Redesigning a minibinder for a putative SegE-like endonuclease

The target is a bacterial putative endonuclease, a SegE-like GIY-YIG domain-containing protein.

Target sequence: MTWIYNKEPLTEIPEGIIGFVYLITNQANGMKYIGKKNFYFSKTKQVKGKKKRIKVESDWRDYYGSNKTLAEHVSLFGENKFVREIVYLCKTKGEMTYYETKAIFADDAVLSEKYYNDWVMCRVRKNHIKR

Starting binder: GLRLEIPSKDDVESLTVDEDASVEETLKALKEFAAKFLSQVEKYSEIIAGHLLNDAESFLIVALAGEEGAEEIIEKVMDELVALKDEIYANQ

This is the structural model for those sequences.
């Protein structure tokens, strides 16, 4: 199943966007997970004797979160039981951290039995969050 | 302090840096942590290493917030770590 943003499938990386904050829902048991995902990984290429760092597409299309219990449940119940929703499209890594944490606290996800989330940390400055 | 966590097959590996750590201490700690993780190529895929490097960049942005020249320092460090990752996984 594809990622959903604003009730529509998101199948291409939007211009100017480097990652997103998401909500994954296990339809089999109703449990949820809040996380963040980068659209890109980095590689080094040699161009005329100079090393340059370039962006390549990450595994975001097939990604089902990083939580260990969530991964076990994806394997157990099957990917078709999991709805993957994008909550925020992020222009900077600071936005990714900030909006992930905001979503976690808004739903009290770390303390809720309805969420796979089991930890949270955020330290950002205003200039890391460009909107 | 600042904490960077990565999942592994058996556990969660983490780096914690004291809030009073200098820029040099922070950079050294991150480089050593990343090198240790990346050296475990038979245990981890290149995809997992990519996740580490993205998290490491986010960690540096926070750790060096407010430092003069932080953006250039982060760019240089990330160039080094990505090159190391590519070297390790090119020999796999």
């Amino acid at each position: 199943m594809t990622w959903i943003y604003n009730k529509e499938p998101l199948t291409e990386i939007p211009e100017g966007i480097i990652g997103f904050v998401y909500l994954i829902t296990n339809q089999a048991n109703g449990m949820k997970y809040i996380g963040k995902k980068n659209f890109y990984f980095s590689k080094t290429k040699q161009v005329k004797g100079k090393k340059k760092r370039i962006k390549v597409e990450s595994d975001w299309r097939d990604y089902y979160g990083s939580n260990k219990t969530l991964a076990e449940h994806v394997s157990l119940f099957g990917e078709n039981k999991f709805v993957r929703e994008i909550v925020y499209l992020c222009k900077t890594k600071g936005e990714m951290t900030y909006y992930e944490t905001k979503a976690i606290f808004a739903d009290d996800a770390v303390l809720s039995e309805k969420y796979y989330n089991d930890w949270v940390m955020c330290r950002v400055r205003k200039n890391h969050i460009k909107r | 302090g600042l904490r960077l966590e990565i999942p592994s097959k058996d556990d969660v590996e983490s780096l914690t840096v004291d809030e009073d750590a200098s820029v040099e201490e922070t950079l050294k700690a991150l480089k050593e942590f990343a090198a240790k993780f990346l050296s475990q190529v038979e245990k981890y895929s290149e995809i997992i290493a990519g996740h580490l490097l993205n998290d490491a960049e986010s960690f540096l942005i926070v750790a060096l917030a407010g430092e003069e020249g932080a953006e250039e320092i982060i760019e240089k460090v990330m160039d080094e770590l990505v090159a190391l990752k590519d070297e390790i996984y090119a020999n796999q």

All structures and binding outcomes here are computer predictions, not measurements.

Problem: What happens to predicted binding if we give the starting binder E46D/I61M?

Solution: Predicted binding gets much weaker, so the starting design remains the current lead. Binder Glu46 forms a salt bridge with target Lys43, and binder Ile61 rests against target Lys93 and His128. Aspartate has a shorter reach and methionine is more flexible, but the variant has no reliable placement on the target to show which matters.

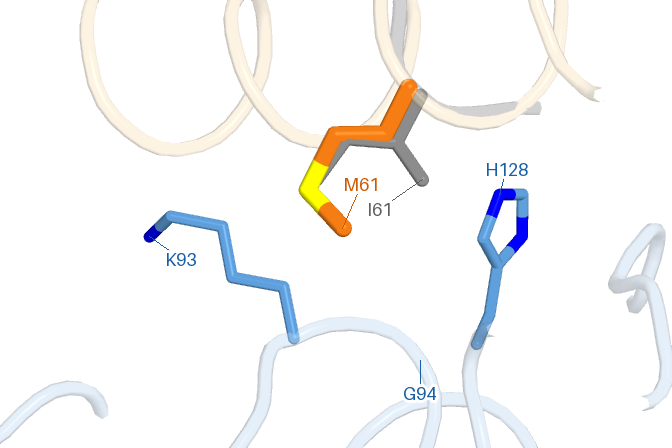
I61M beside target Lys93, Gly94 and His128, with the old side chain gray, the new one orange and target residues blue. Only one of the repeated predictions is pictured each time, with dashes for its possible hydrogen bonds; the description keeps to bonds found in a majority of the models.

Problem: Is modelled complex formation favoured or disfavoured by D79R?

Solution: Disfavoured, so the replacement is dropped. Asp79, in the binder's third helix, pairs with target Arg53. The variant's pose is uncertain, but setting one arginine opposite another probably causes repulsion.

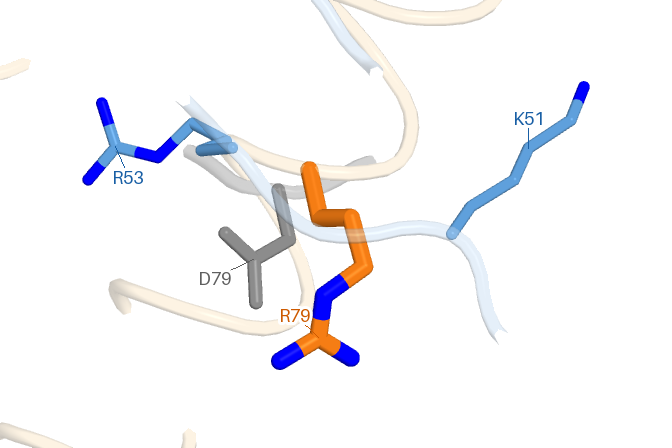
D79R with target Lys51 and Arg53.

Problem: A quick check on I61A/A83G: predicted gain, loss or wash?

Solution: A large loss, with no dependable pose. Alanine removes most of the side chain that meets target Lys93 and His128. Binder Ala83 only grazes target Thr44, but glycine could loosen the third helix. Either might be responsible, and neither is kept.

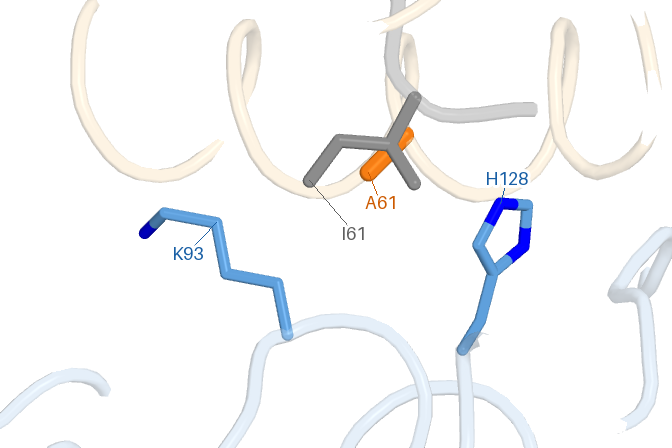
I61A with target Lys93 and His128.

Problem: How does binding respond to E57F/K85Q?

Solution: It is predicted to weaken sharply, and the current lead stands. Binder Glu57 lies against target Lys93, while binder Lys85 hydrogen-bonds to the backbone of target Ser42. Phenylalanine removes a negative charge beside a lysine, and glutamine may not reach that backbone, though the variant cannot be placed well enough to tell.

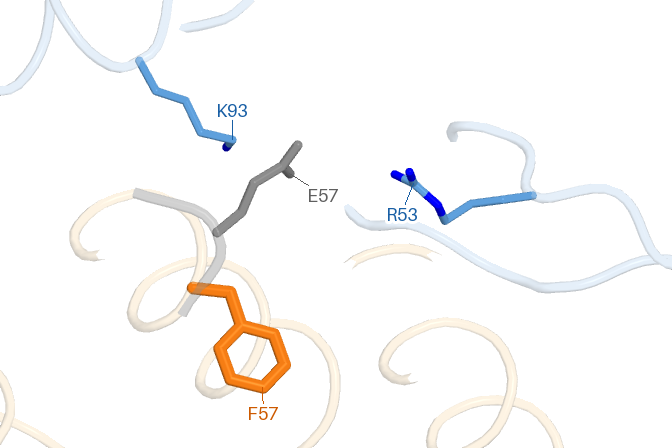
E57F with target Arg53 and Lys93.

Problem: Does G50N/H51N favour or disfavour the modelled complex?

Solution: It favours it, and this variant becomes the current lead. In the binder's second helix, Gly50 hardly reaches target Phe41, whereas Asn50 packs against it. Binder Asn51 keeps histidine's hydrogen bond to target Lys37 and its contact with Phe41, but gives up packing on Lys37 and Tyr63.

The pose also shifts. Binder Glu57 gains a salt bridge to target Lys93, while binder Leu2, Arg3 and Ser58 lose their packing on target Arg123, Met121 and Lys93, respectively. A better fit around the Phe41 ring may explain the gain, but neither replacement can be credited alone.

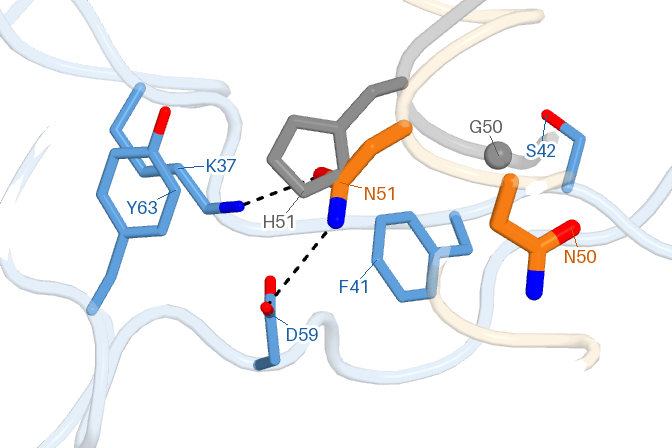
G50N/H51N with target Lys37, Phe41, Ser42, Asp59 and Tyr63.

Problem: Is A65F/A83Q a predicted gain, loss or wash?

Solution: A large loss, so both are discarded. Ala65, in a binder loop, brushes target Arg123, Arg125 and His128, and the backbone of binder Ala83 hydrogen-bonds to target Thr44. Larger side chains may crowd these spots, but no trustworthy pose emerges to confirm that.

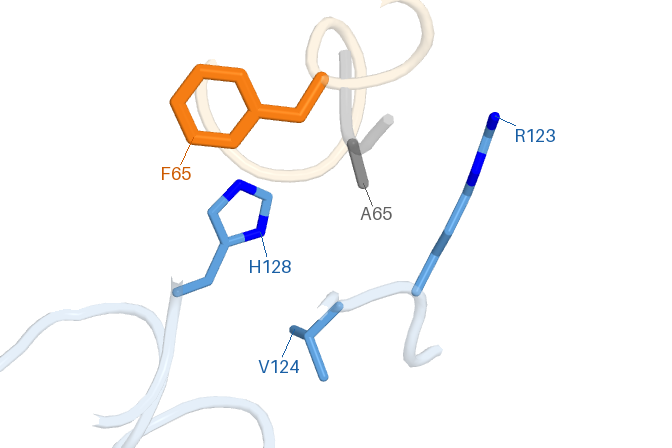
A65F with target Arg123, Val124 and His128.

Problem: What happens to predicted binding with A63Q/D79S?

Solution: Very little, and the current lead stays. Binder position 63 skims target Arg123 with either side chain. Ser79 gives up the salt bridge to target Arg53, but the pose shifts and binder Glu57 switches its own bridge from target Lys93 to Arg53. That may compensate, and it suggests that a neutral residue at 79 is easier to accommodate than a positive one.

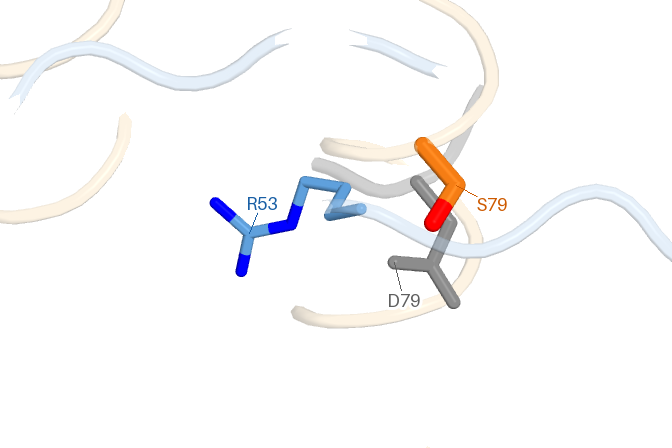
D79S with target Arg53.

Problem: Is complex formation favoured or disfavoured by I61L?

Solution: Favoured in the prediction, and Leu61 joins the current lead. Like isoleucine, it packs against target Lys93, but the contacts around it change. Binder Ser58 gains a hydrogen bond to target Lys36, and target Arg123 gains a hydrogen bond with the binder's Ala63 backbone and a salt bridge with binder Glu67. Binder Asn54 loses its hydrogen bond to Lys93. Leucine branches farther from the backbone and suits helices well, which may let the second helix settle more comfortably.

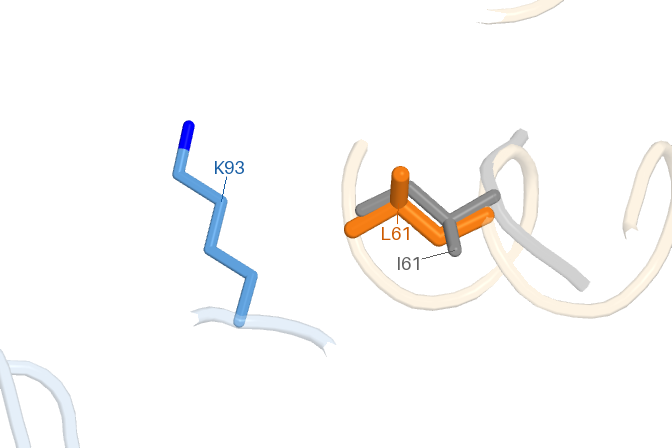
I61L with target Lys93.

Problem: Gain, loss or wash for E46D/N54Y?

Solution: A large predicted loss, and the pair is dropped. Binder Asp46 keeps the salt bridge to target Lys43. Binder Asn54 sits against target Asn38 and hydrogen-bonds to the Tyr40 backbone, whereas tyrosine packs on target Phe41 and bonds to Ser42. Meanwhile, binder Ile47 loses Phe41 and binder Lys85 loses the Ser42 backbone. The bulky ring seems to displace useful contacts, although this round does not isolate it.

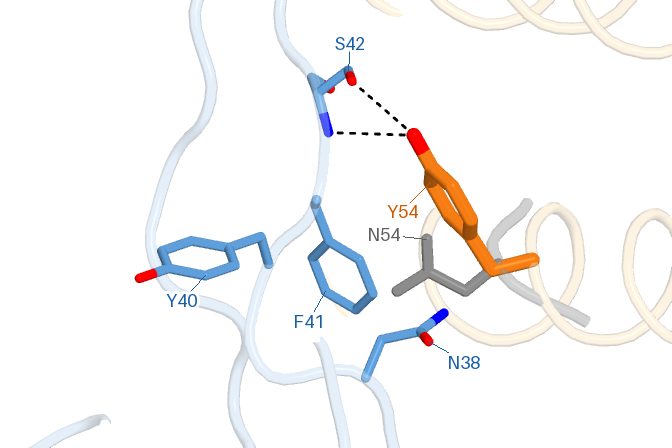
N54Y with target Asn38, Tyr40, Phe41 and Ser42.

Problem: What does D10S do to binding?

Solution: Predicted binding is roughly unchanged, and the replacement is not kept. Asp10, in a binder loop, hydrogen-bonds to target Trp119 but sits near the negative charge of target Asp118. Serine makes no lasting contact, so the lost bond and the relieved repulsion may cancel.

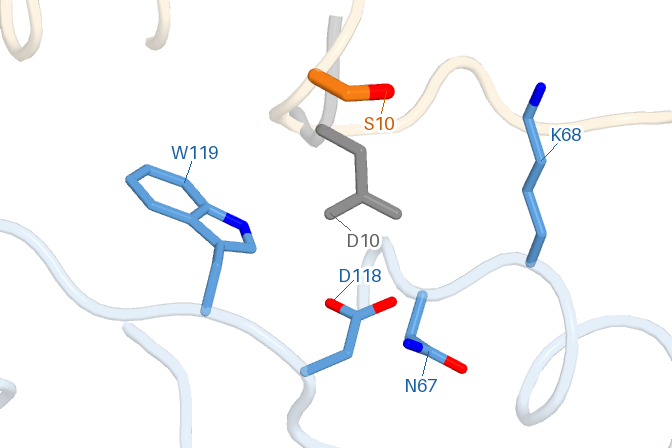
D10S with target Asn67, Lys68, Asp118 and Trp119.

Problem: Is the modelled complex favoured or disfavoured by V17I/I88A?

Solution: Favoured, and both enter the current lead. Neither position 17, in the binder's second strand, nor 88, in its third helix, touches the target consistently before or after. Elsewhere, binder Leu2 and Arg3 gain packing on target Met121 and Trp119, respectively, and binder Glu5 approaches the like-charged target Asp118. Binder Lys9 and Glu67 lose salt bridges to target Glu100 and Arg123, and binder Glu13 leaves Trp119. The effect is presumably indirect, and these mixed changes do not clearly explain it.

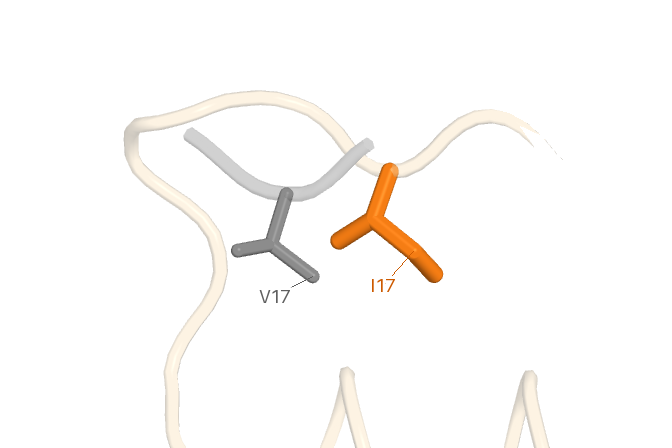
V17I, with no target residue near enough to draw.

Problem: A quick check on E13K/T16V: predicted gain, loss or wash?

Solution: A wash, leaving the current lead in place. Neither of these second-strand positions now holds a steady target contact, with old or new side chains, which probably explains why even a charge reversal matters little.

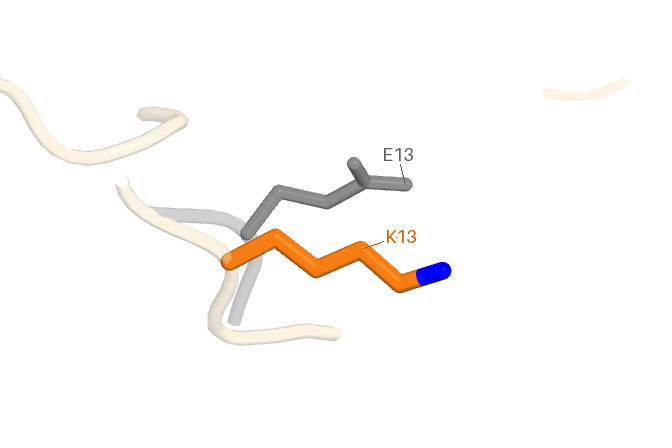
E13K, with no target residue near enough to draw.

Problem: What happens to binding if we go with F59Y/M78H?

Solution: It is predicted to weaken, so neither is kept. Binder Tyr59 packs on target Met121 just as phenylalanine does. Binder position 78 trades a glancing contact with target Arg53 for one with Ser42, and binder Asp79 gains packing on Arg53. The contacts offer no clear cause, though making two hydrophobic side chains more polar could disturb the binder's own packing.

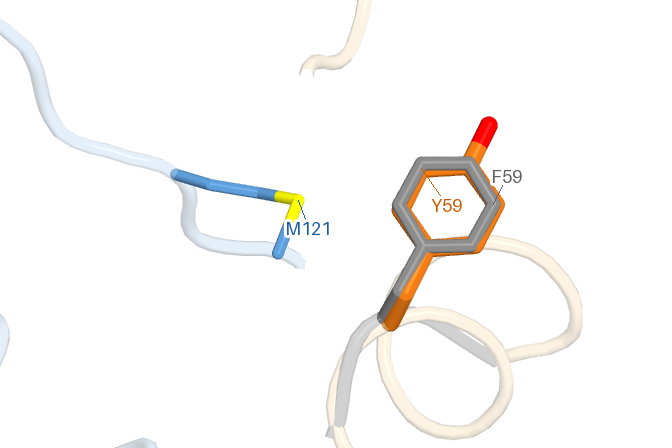
F59Y with target Met121.

Problem: Does A63D/G66D favour or disfavour complex formation?

Solution: The prediction disfavours it, and the current lead holds. Binder Ala63 has a backbone hydrogen bond to target Arg123, and Gly66, in the adjoining loop, has no steady partner. The aspartates form salt bridges to target Arg123 and Arg125, while binder Leu2 gains contact with Arg123 and binder Asn54 and Ser58 with target Lys93.

However, binder Asn51 loses its hydrogen bond to target Lys37, and binder Arg3 leaves target Trp119. Charged groups must shed water to pair up, so the new bridges may be worth less than the contacts given up.

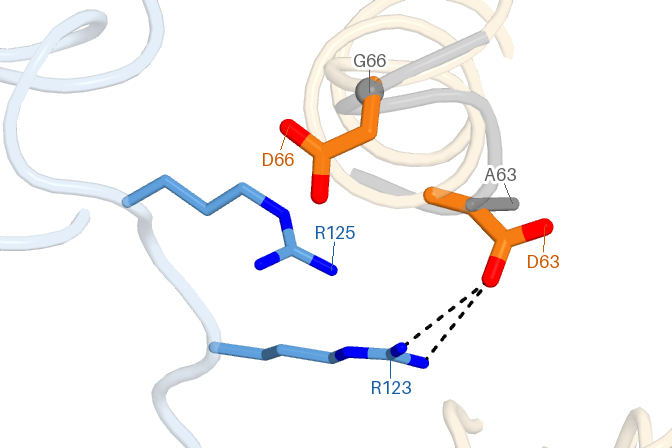
A63D/G66D with target Arg123 and Arg125.

Problem: Is E46L/E75K a predicted gain, loss or wash?

Solution: A large loss, and both are dropped. Binder Glu46 now only grazes target Lys43, and leucine loses even that. Binder Glu75 has a salt bridge with target Arg53, which Lys75 scarcely contacts. Both replacements make the binder more positive near basic target residues, a plausible shared cause.

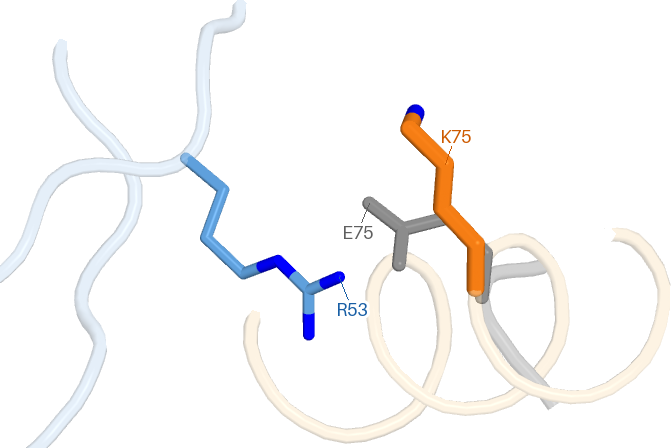
E75K with target Arg53.

Problem: How does binding respond to E5Y/D86Y?

Solution: Predicted binding falls steeply, so the current lead stays. Binder Tyr5 still lies against target Trp119 and removes the like charge near Asp118, but loses glutamate's hydrogen bond to Trp119. Binder Tyr86 exchanges a hydrogen bond to the target's Thr44 backbone for packing on Thr44 and Lys51. Although binder Glu87 gains a bridge to Lys51, binder Glu75 and Lys85 lose their links to target Arg53 and Ser42. The added packing seems a poor substitute for these polar contacts.

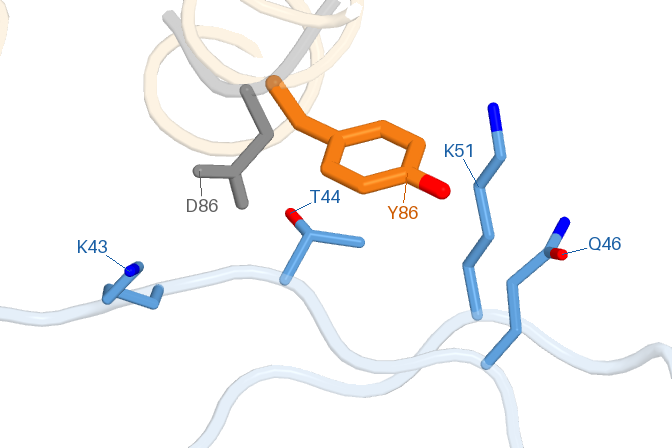
D86Y with target Lys43, Thr44, Gln46 and Lys51.

Problem: Is modelled complex formation favoured or disfavoured by N51H/N54D?

Solution: Neither, and the pair is not carried forward. Binder His51 retains contacts with target Phe41 and Asp59, losing the bond to Lys37 but adding packing on Tyr63. Binder Asp54 gives up the target's Tyr40 backbone, instead hydrogen-bonding to Asn38 and touching Phe41. These exchanges appear to balance, even though binder Arg3 and Glu5 come away from target Trp119.

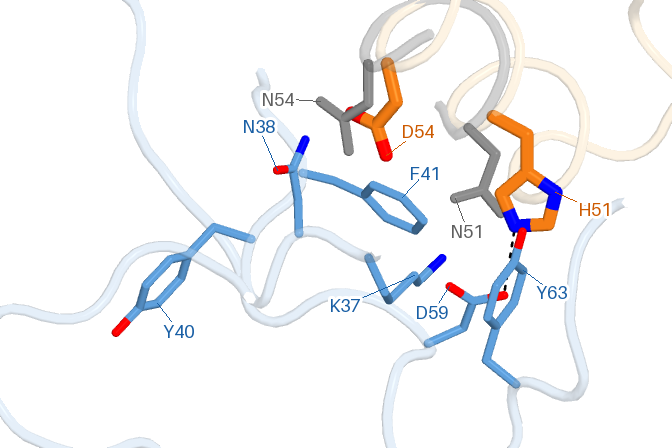
N51H/N54D with target Lys37, Asn38, Tyr40, Phe41, Asp59 and Tyr63.

Problem: Gain, loss or wash for L52F?

Solution: A predicted wash, so leucine stays. Although position 52 lies in the binder's second helix, neither side chain engages the target steadily, and the larger ring seems to be tolerated.

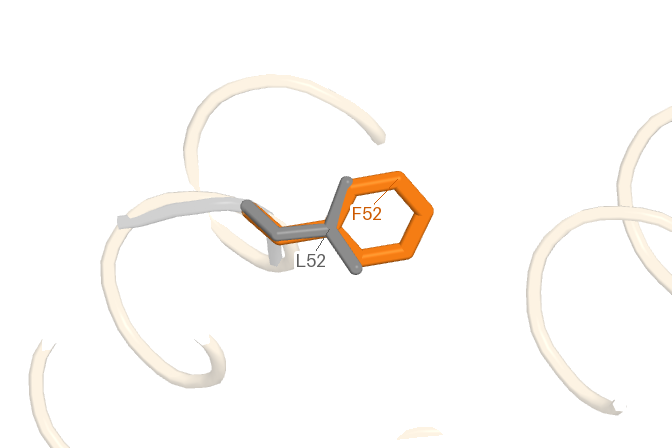
L52F, with no target residue near enough to draw.

Problem: What happens to binding with V82T/D86L?

Solution: It is predicted to become far weaker, and both are discarded. Binder Val82 nestles against target Ser42, Lys43 and Arg53, and binder Asp86 bonds to the target's Thr44 backbone. Threonine puts a hydroxyl into a packed site, and leucine's side chain cannot hydrogen-bond. Either could hurt, but the variant's pose is too uncertain to say.

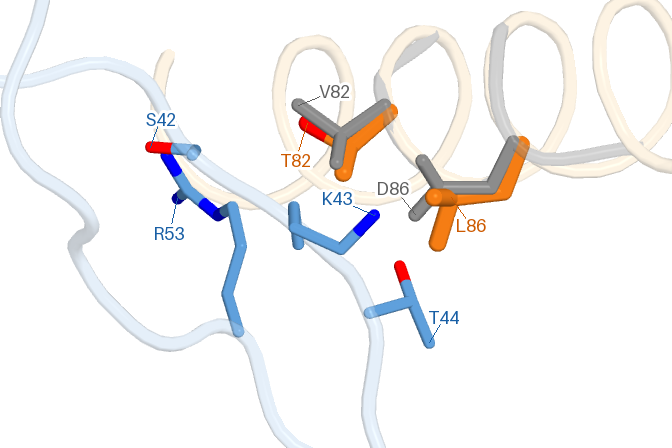
V82T/D86L with target Ser42, Lys43, Thr44 and Arg53.

The best design overall carries V17I/G50N/H51N/I61L/I88A and is predicted to bind far better than the starting binder.

Final sequence: GLRLEIPSKDDVESLTIDEDASVEETLKALKEFAAKFLSQVEKYSEIIANNLLNDAESFLLVALAGEEGAEEIIEKVMDELVALKDEAYANQ

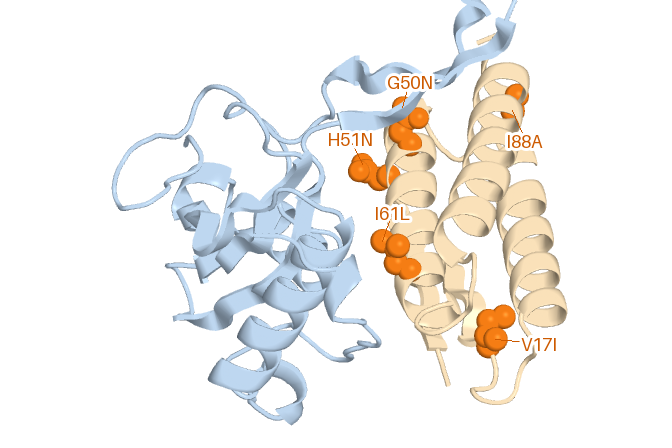
The whole final complex, with the target pale blue, the binder pale orange and the side chains that differ from the start as orange spheres.

The predictions favour a binder whose second helix offers modest polar side chains to the target strand running from Lys36 to Phe41. Binder Asn50, Asn51, Asn54 and Ser58 fill this role, and histidine at 51 with aspartate at 54 does about as well. Target Lys93 is best met by glutamate at 57 and leucine at 61. The binder's hydrophobic Leu2, Phe59 and Val62 cover target Met121, while its Arg3 and Glu5 lie against target Trp119. Away from the interface, binder Ile17 and Ala88 are favoured as a pair.

Along the binder's third helix, the predictions favour acids at 75 and 79 facing target Arg53, although serine at 79 is tolerated alongside A63Q. They also favour valine at 82, with Lys85 and Asp86 hydrogen-bonding to the target backbone at Ser42 and Thr44. They argue against positive charges opposite Arg53, aromatic bulk at 54 or 57, hydrophobic replacements at 86, and adding aspartates at 63 and 66 merely to gain salt bridges. Most of these cautions come from paired replacements, so they apply more firmly to the pairs than to any one position.